# A minibinder on the helices and loops of a JAB1/MPN/MOV34 domain

The binder lays its strands across a surface of short helices and loops, where exposed aromatic rings and prolines sit among charged side chains. The target is a JAB1/MPN/MOV34 metalloenzyme domain-containing protein from Gemmatimonadota.

Target sequence: MIIDRTVLDEIRRAVETQYPNEGCGLLVGEVGGGVRVAHQLAMTNRRIGDGAKAKRYWIAPEDFRAASHAVAAAGLEIVGVYHSHPDAPACPSSYDREHAWPWYRYLIVSVADGTASDVRAWQLRDDRSGFIEHAVRIEN

Starting binder, 74 residues: MTEIWLTFYYSPSSDRVYVQQFVFTDDDARESQGSIPASALPEFLRDFPDYEEEARAVRDGDGRRLEIRLAVLR

The predicted pose of the binder on its target:
């Protein structure tokens, strides 16, 4: 995964703002010889239940629809999803695996005591059996 | 109005097609997910004859996906 530094900094700030809840958003860019992320769209975590947003995220289908139209109008595509793990490692959970799609990249940001730290990129295997980690390369 | 978004993705390692579905109505928006054996894809798409060649390309391609967006006007 290749990501612009300014976009990664935006993601870090967005998920820090949501601490102690999971922050989430969309990775926007292009798929070619690899995945290139040129923009991000912060999304509202609409996970229902007391304290549930600190452990899980949910992007409402109506919000995803609106974002999909905006991204297509810009001549780009949604290439993945980012979310944060408050006070937990940047590793996908069993819940993340059950709700992921193989065609997306998943960027997970660990937010330790309110500060973004580890950033790791994951892809669900095509049979959904687990995740493969991808390198995150930061460009200026 | 009802709008349906379908995304199909072929898994060569499992010989399955994964399906993501969104259903948008005036009052609701829902996402669901599932998979079917790759052999079932032709019957699943029989009502969408314009996608027959694309469905074949999905099955034959590495990780390609097919997106279908339908609007039901009533």
């Amino acid at each position: 995964m290749i990501i612009d530094r300014t976009v990664l900094d935006e993601i870090r700030r967005a998920v820090e703002t949501q601490y102690p809840n999971e922050g989430c958003g969309l990775l926007v860019g292009e798929v070619g010889g690899g995945v290139r992320v040129a923009h991000q769209l912060a999304m509202t975590n609409r996970r229902i239940g007391d304290g549930a947003k600190a452990k899980r995220y949910w992007i409402a289908p109506e919000d995803f629809r609106a974002a999909s139209h905006a991204v297509a109008a810009a001549g780009l595509e949604i290439v993945g999803v980012y979310h944060s793990h408050p006070d937990a490692p940047a590793c996908p959970s069993s819940y993340d695996r059950e709700h992921a799609w193989p065609w997306y990249r998943y960027l997970i940001v660990s937010v330790a005591d309110g500060t973004a730290s580890d950033v790791r990129a994951w892809q669900l295997r095509d049979d959904r059996s687990g995740f493969i980690e991808h390198a995150v390369r930061i460009e200026n | 109005m009802t709008e349906i978004w379908l995304t199909f993705y072929y898994s060569p390692s499992s010989d399955r097609v994964y399906v993501q579905q969104f259903v948008f109505t005036d009052d609701d928006a829902r996402e669901s997910q599932g998979s079917i054996p790759a052999s079932a894809l032709p019957e699943f798409l029989r009502d969408f004859p314009d996608y027959e060649e694309e469905a074949r390309a999905v099955r034959d391609g590495d990780g390609r996906r097919l997106e279908i967006r339908l609007a039901v006007l009533r």

All structures here are computed, and every outcome is a prediction from the modelled interface, not a measurement.

At the start, binder W5, F22 and F24 cover the target's helical patch around P61, F64 and R65. Binder T7, Y9, Q20 and Q33 meet the target loop W101–W103, while S11 and S13 hydrogen-bond to target D126. Edits always refer to the binder, and each mutant is made from and compared with the incumbent, the best design so far.

## Strands 2 and 3, facing target P61 and W101

F22E/R30N/Q33K is expected to be a much weaker binder than the start. Binder F22 packs on target P61 and F64, Q33 lies on W101, and R30 only grazes P61. The mutant has no reliable pose, so its new contacts are unknown. Placing a carboxylate on a nonpolar patch is a plausible cost, though the edits are not separated.

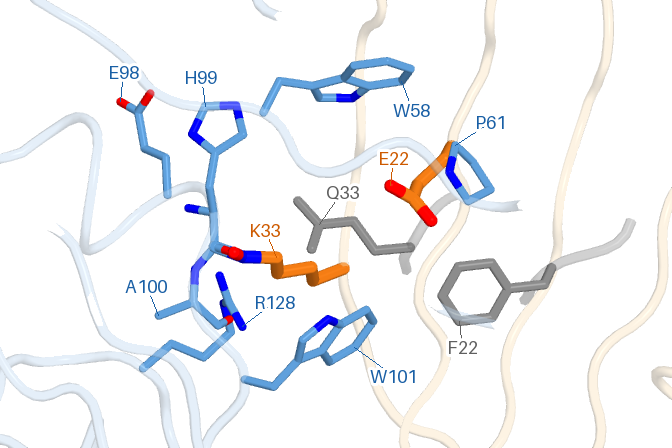
Q33K and F22E near target P61, W101 and R128, with old side chains in gray, new ones in orange and target residues in blue. Each close-up shows one of several predicted models, with close polar atoms joined by dashes; the discussion ignores those that don't recur across predictions.

Q20R/F24M/E31K is also predicted to bind far more weakly, and cannot be placed with confidence. In the incumbent, binder Q20 touches target W101 and W103, F24 covers P61 and R65, and E31 hydrogen-bonds to W101. Losing a ring or adding positive charge beside the tryptophans could each be responsible.

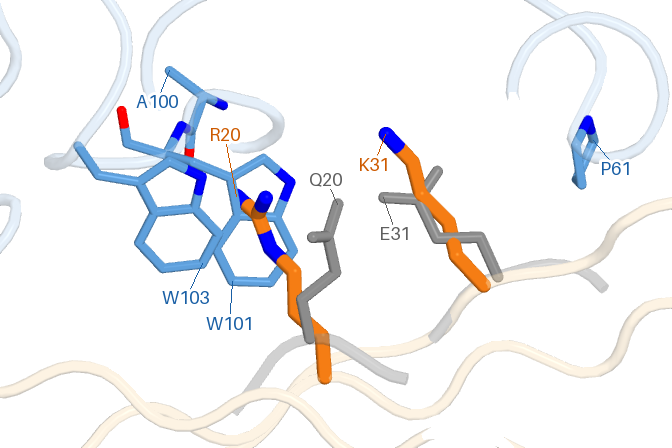
E31K and Q20R laid onto the incumbent's pose, near target W101 and W103.

Q33R is expected to be a stronger binder and becomes the incumbent. The glutamine only packs on target W101, whereas arginine keeps that contact, extends to H99 and hydrogen-bonds to its backbone. The longer reach and guanidinium donor apparently outweigh the like charge of nearby target R128.

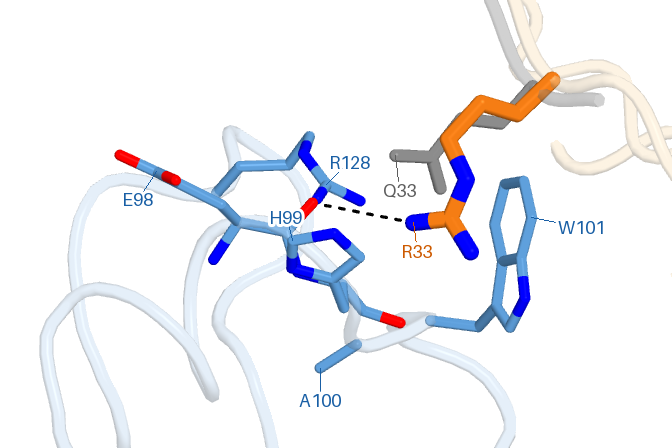
Q33R near target H99, W101 and R128.

For F24E/A29V/R33I, the prediction is much weaker binding, with no dependable pose. Isoleucine cannot supply R33's hydrogen bond, and glutamate replaces the ring over target P61 and R65. Valine also adds bulk where binder A29 meets target P61 and E62.

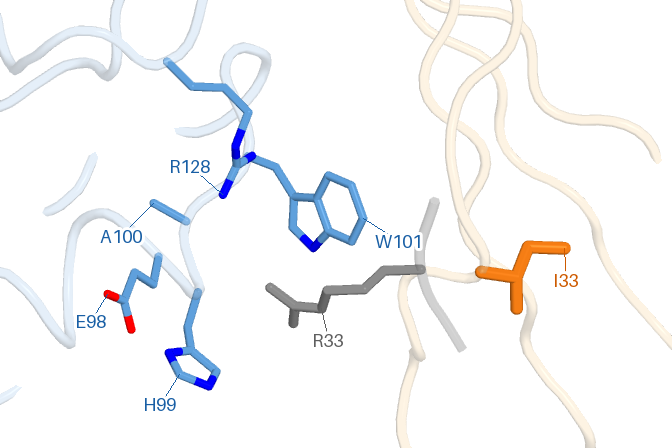
R33I laid onto the incumbent's pose, near target H99 and W101.

F22L/F24W/R33T is likewise expected to be a far weaker binder, and its placement is uncertain. Both binder positions over target P61 stay hydrophobic but change shape, while threonine is probably too short to reach target H99. Any of these could matter.

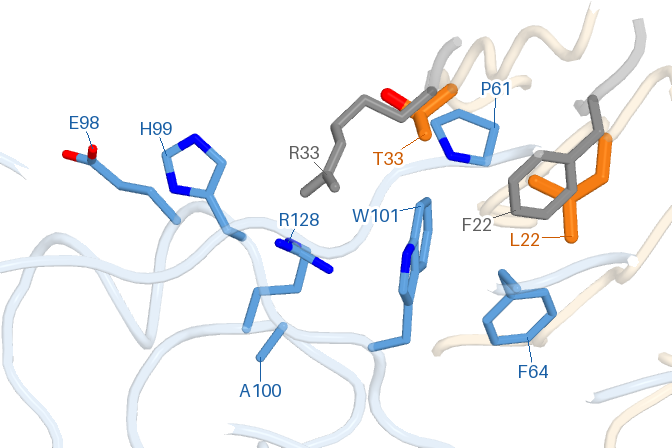
R33T and F22L near target P61, F64, H99 and W101.

## Strand 2, from target R128 to F64

Y18L/F22L/R33I should bind much more weakly, by prediction, and finds no settled pose. In the incumbent, binder Y18 packs on target P102, D126 and R128 and hydrogen-bonds to the D126 backbone. This mutant gives up that hydroxyl along with the F22 ring and the R33 guanidinium.

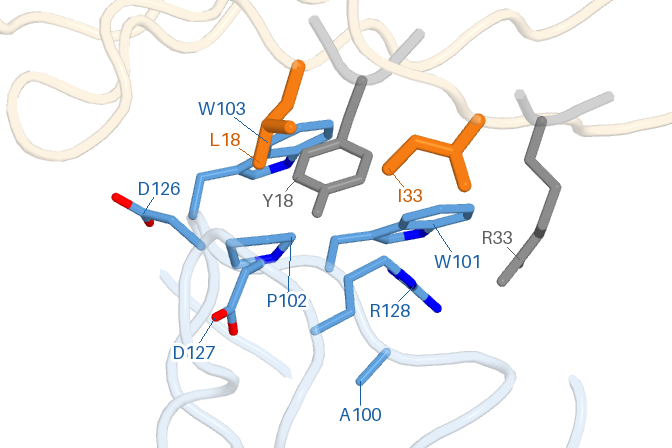
R33I and Y18L near target W101, P102, D126 and R128.

S14T/Y18L/V72R is expected to be a stronger binder, and all three edits carry forward. Binder T14 packs on target D127, where serine had no steady contact. L18 stays on P102 and R128 but loses D126, and position 72 has no lasting target contact before or after. The gain cannot be assigned to one edit, but the tyrosine's hydrogen bond is dispensable here, which suggests the preceding loss owes more to F22L or R33I.

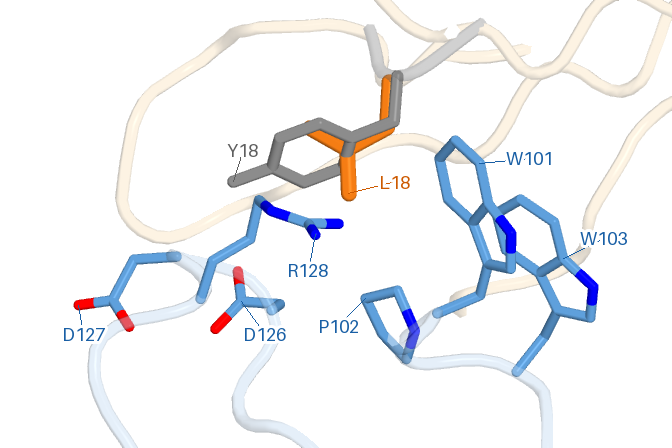
Y18L near target P102, D126 and R128.

F22N alone is expected to make a much weaker binder, with no trustworthy pose. A small polar amide replaces the ring lying on target P61 and F64. This isolates binder position 22 and suggests that the patch needs a large nonpolar cover.

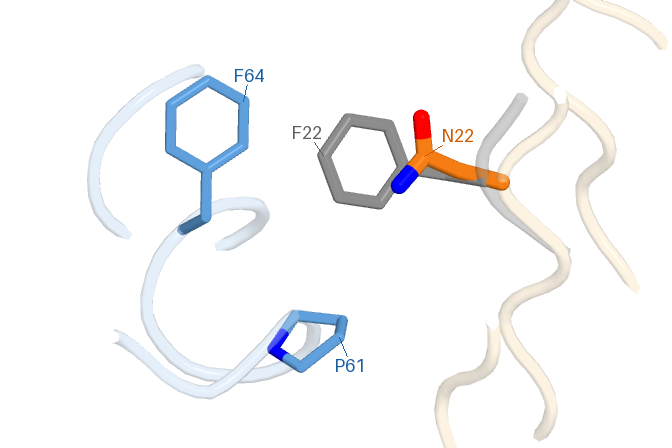
F22N laid onto the incumbent's pose, near target P61 and F64.

## Strand 1 and the target's E98–W101 stretch

With W5I/L18G/R33I, predicted binding falls sharply and the pose is unresolved. In the incumbent, binder W5 spans target F64, R65, S68 and H69, and R33 now hydrogen-bonds to the backbones of both E98 and H99. Isoleucine offers neither the indole's breadth nor arginine's donors, and glycine leaves no side chain for target P102 and R128.

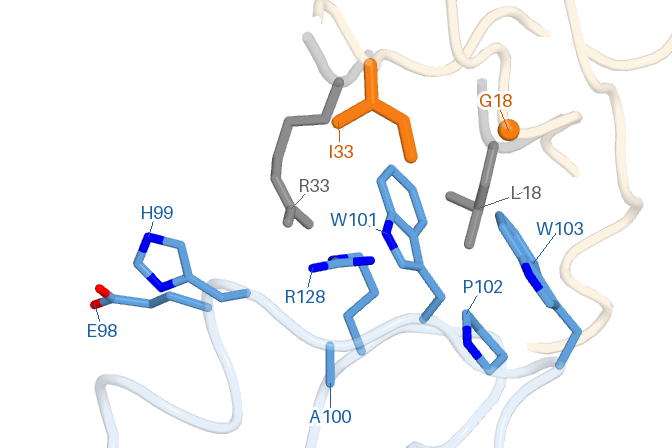
R33I and L18G laid onto the incumbent's pose, near target H99, W101, P102 and R128.

W5I/S11L/R33E is expected to be a far weaker binder too, again without a credible pose. Besides shrinking W5, it removes the binder S11 hydroxyl, which hydrogen-bonds at target D126. Glutamate at 33 might suit target R128 in charge, but it cannot donate to backbone carbonyls.

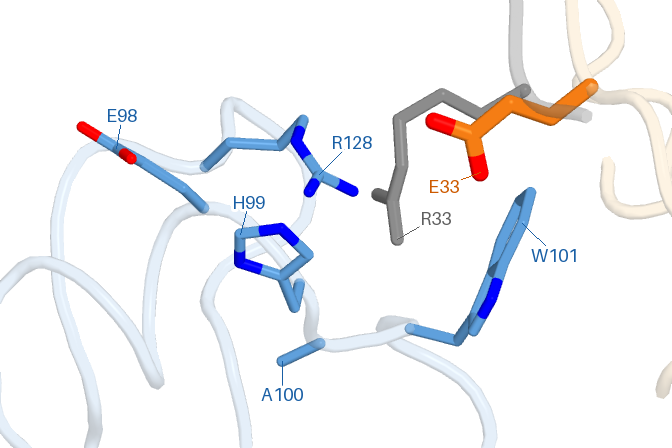
R33E near target E98, H99 and R128.

W5F/Q20L/R33G also comes out as a much weaker predicted binder that cannot be reliably placed. Binder position 5 keeps a smaller ring, position 20 turns nonpolar beside target W101 and W103, and position 33 loses its side chain. Whether the first two edits are tolerable by themselves remains open.

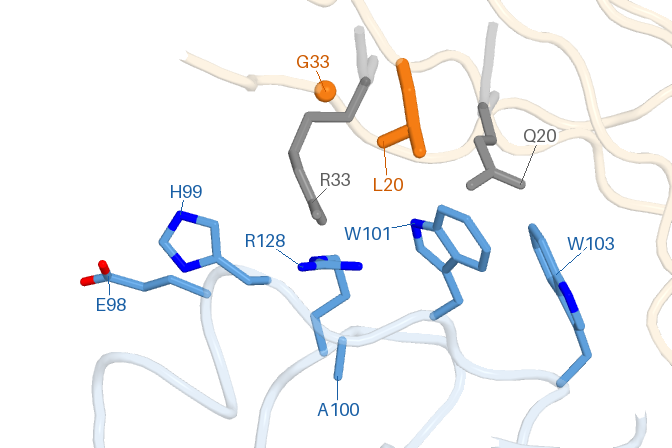
R33G and Q20L near target H99, W101 and W103.

R33L by itself is expected to be a much weaker binder, and yields no convincing pose. Leucine could in principle pack on target W101, but its side chain cannot hydrogen-bond to the E98 and H99 backbone. Hydrophobic bulk seems insufficient here, so losing R33 may account for much of the damage in the combined mutants.

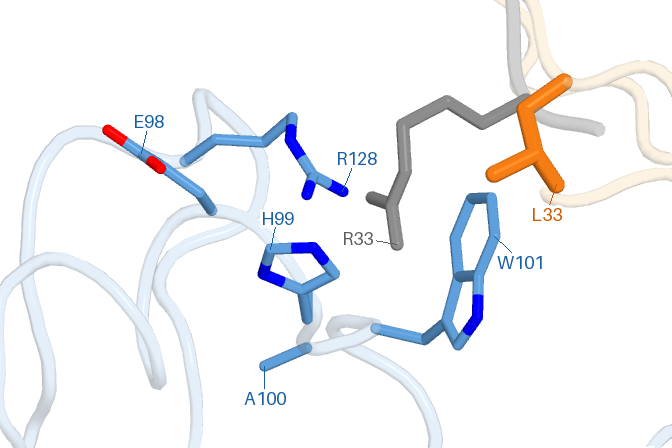
R33L laid onto the incumbent's pose, near target E98, H99 and W101.

## Strand 3 and the margins of the site

A29I is predicted to bind far more weakly. Isoleucine packs on target P61 and E62, as alanine does, and the changes appear elsewhere. Binder E3 gains packing on target R65, and binder R64 gains a salt bridge to target E77. However, T14 leaves target D127, and R33 loses its packing and hydrogen bond with H99. The extra bulk may shift the binder away from these loops.

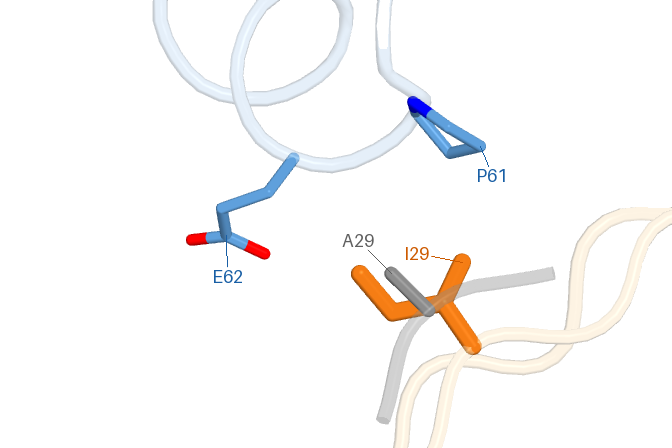
A29I near target P61 and E62.

P12A/A29R/R33Y is expected to be a much weaker binder, with its pose in doubt. It trims the binder proline resting on target D126, enlarges position 29 again, and swaps R33's flexible donor for a rigid ring. The last two edits fall at positions already shown to be sensitive.

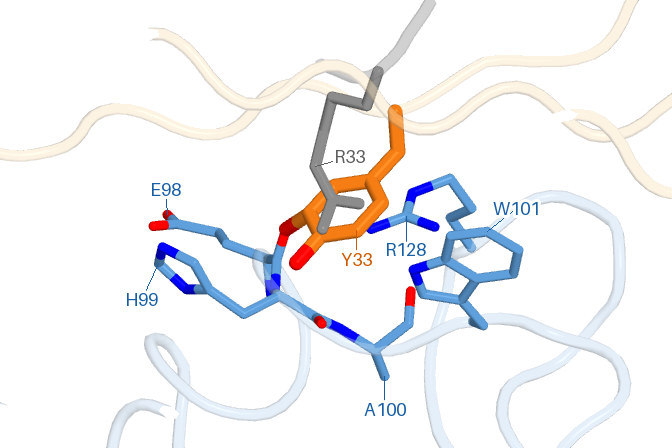
R33Y near target E98, H99 and W101.

Much weaker binding is also predicted for E3R/S13G/R33Y, and no firm pose emerges. Binder E3 forms a salt bridge with target R65, which arginine would probably repel, and glycine lacks the S13 hydroxyl that bonds to target D126. With R33 also replaced, neither effect is isolated.

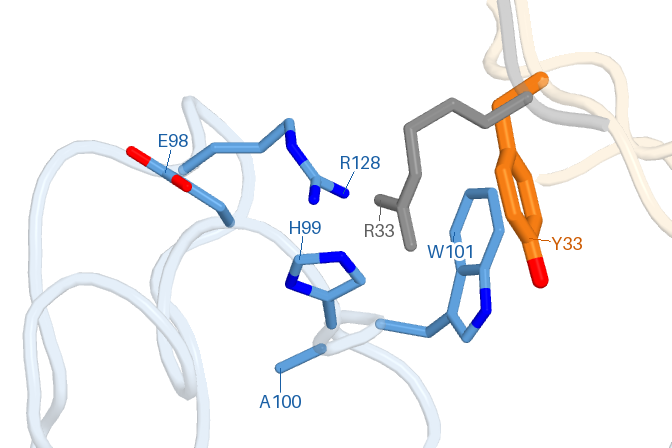
R33Y laid onto the incumbent's pose, near target E98, H99 and W101.

R30Y/P49A/D60P is expected to be a stronger binder and takes over as incumbent. Binder Y30 only brushes target P61, as arginine did, and position 49 has no steady target contact either way. P60 newly grazes target V31, while binder A29 loses its packing on P61. These contacts do not explain the gain.

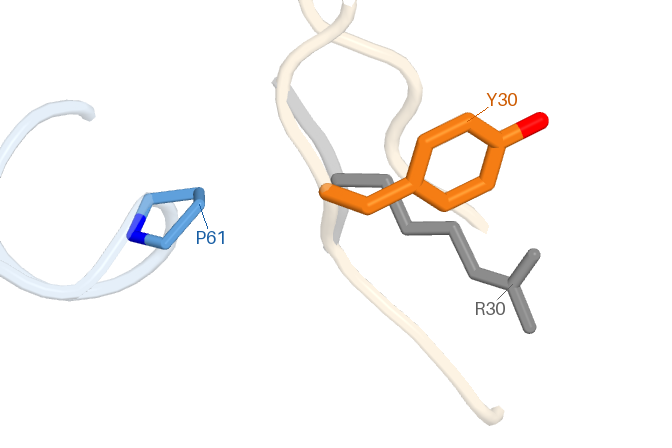
R30Y near target P61.

## The whole interface

The best design overall carries S14T/Y18L/R30Y/Q33R/P49A/D60P/V72R. It has a confidently modelled interface and is expected to be a much stronger binder than the start.

Final sequence: MTEIWLTFYYSPSTDRVLVQQFVFTDDDAYESRGSIPASALPEFLRDFADYEEEARAVRPGDGRRLEIRLARLR

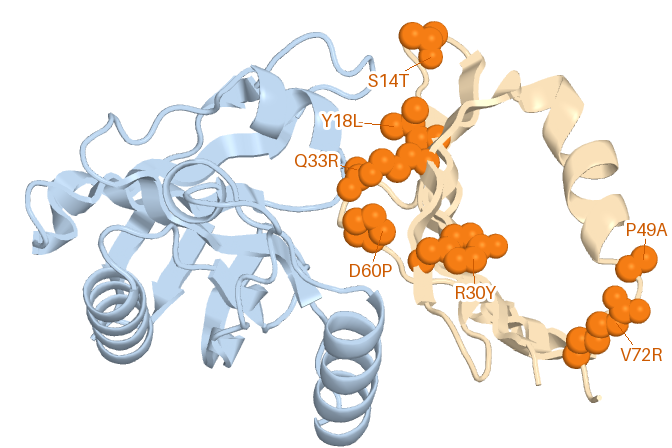
The final complex, with the target in pale blue, the binder in pale orange and side chains that differ from the start as orange spheres.

The predictions favor a large nonpolar ring at binder position 22, over target P61 and F64, and a long hydrogen-bond donor at 33, where arginine lies on target W101 and reaches the H99 backbone. Position 29 appears best kept small. Single edits support these preferences, and argue against a small polar residue at 22, leucine at 33 and isoleucine at 29.

Other contacts persist without being tested alone. Binder W5 and F24 give aromatic cover to the helical patch, and E3 pairs with target R65. Binder T7, Y9, Q20 and R65 pack on target W103, with binder R65 also pairing with target E77. Hydroxyls at 11 and 13 hold target D126, T14 meets D127, and leucine suffices at 18 against P102 and R128. The predictions favor keeping this mix of rings on nonpolar patches and donors at polar edges, and avoiding bulk that could pull the binder off the target's loops.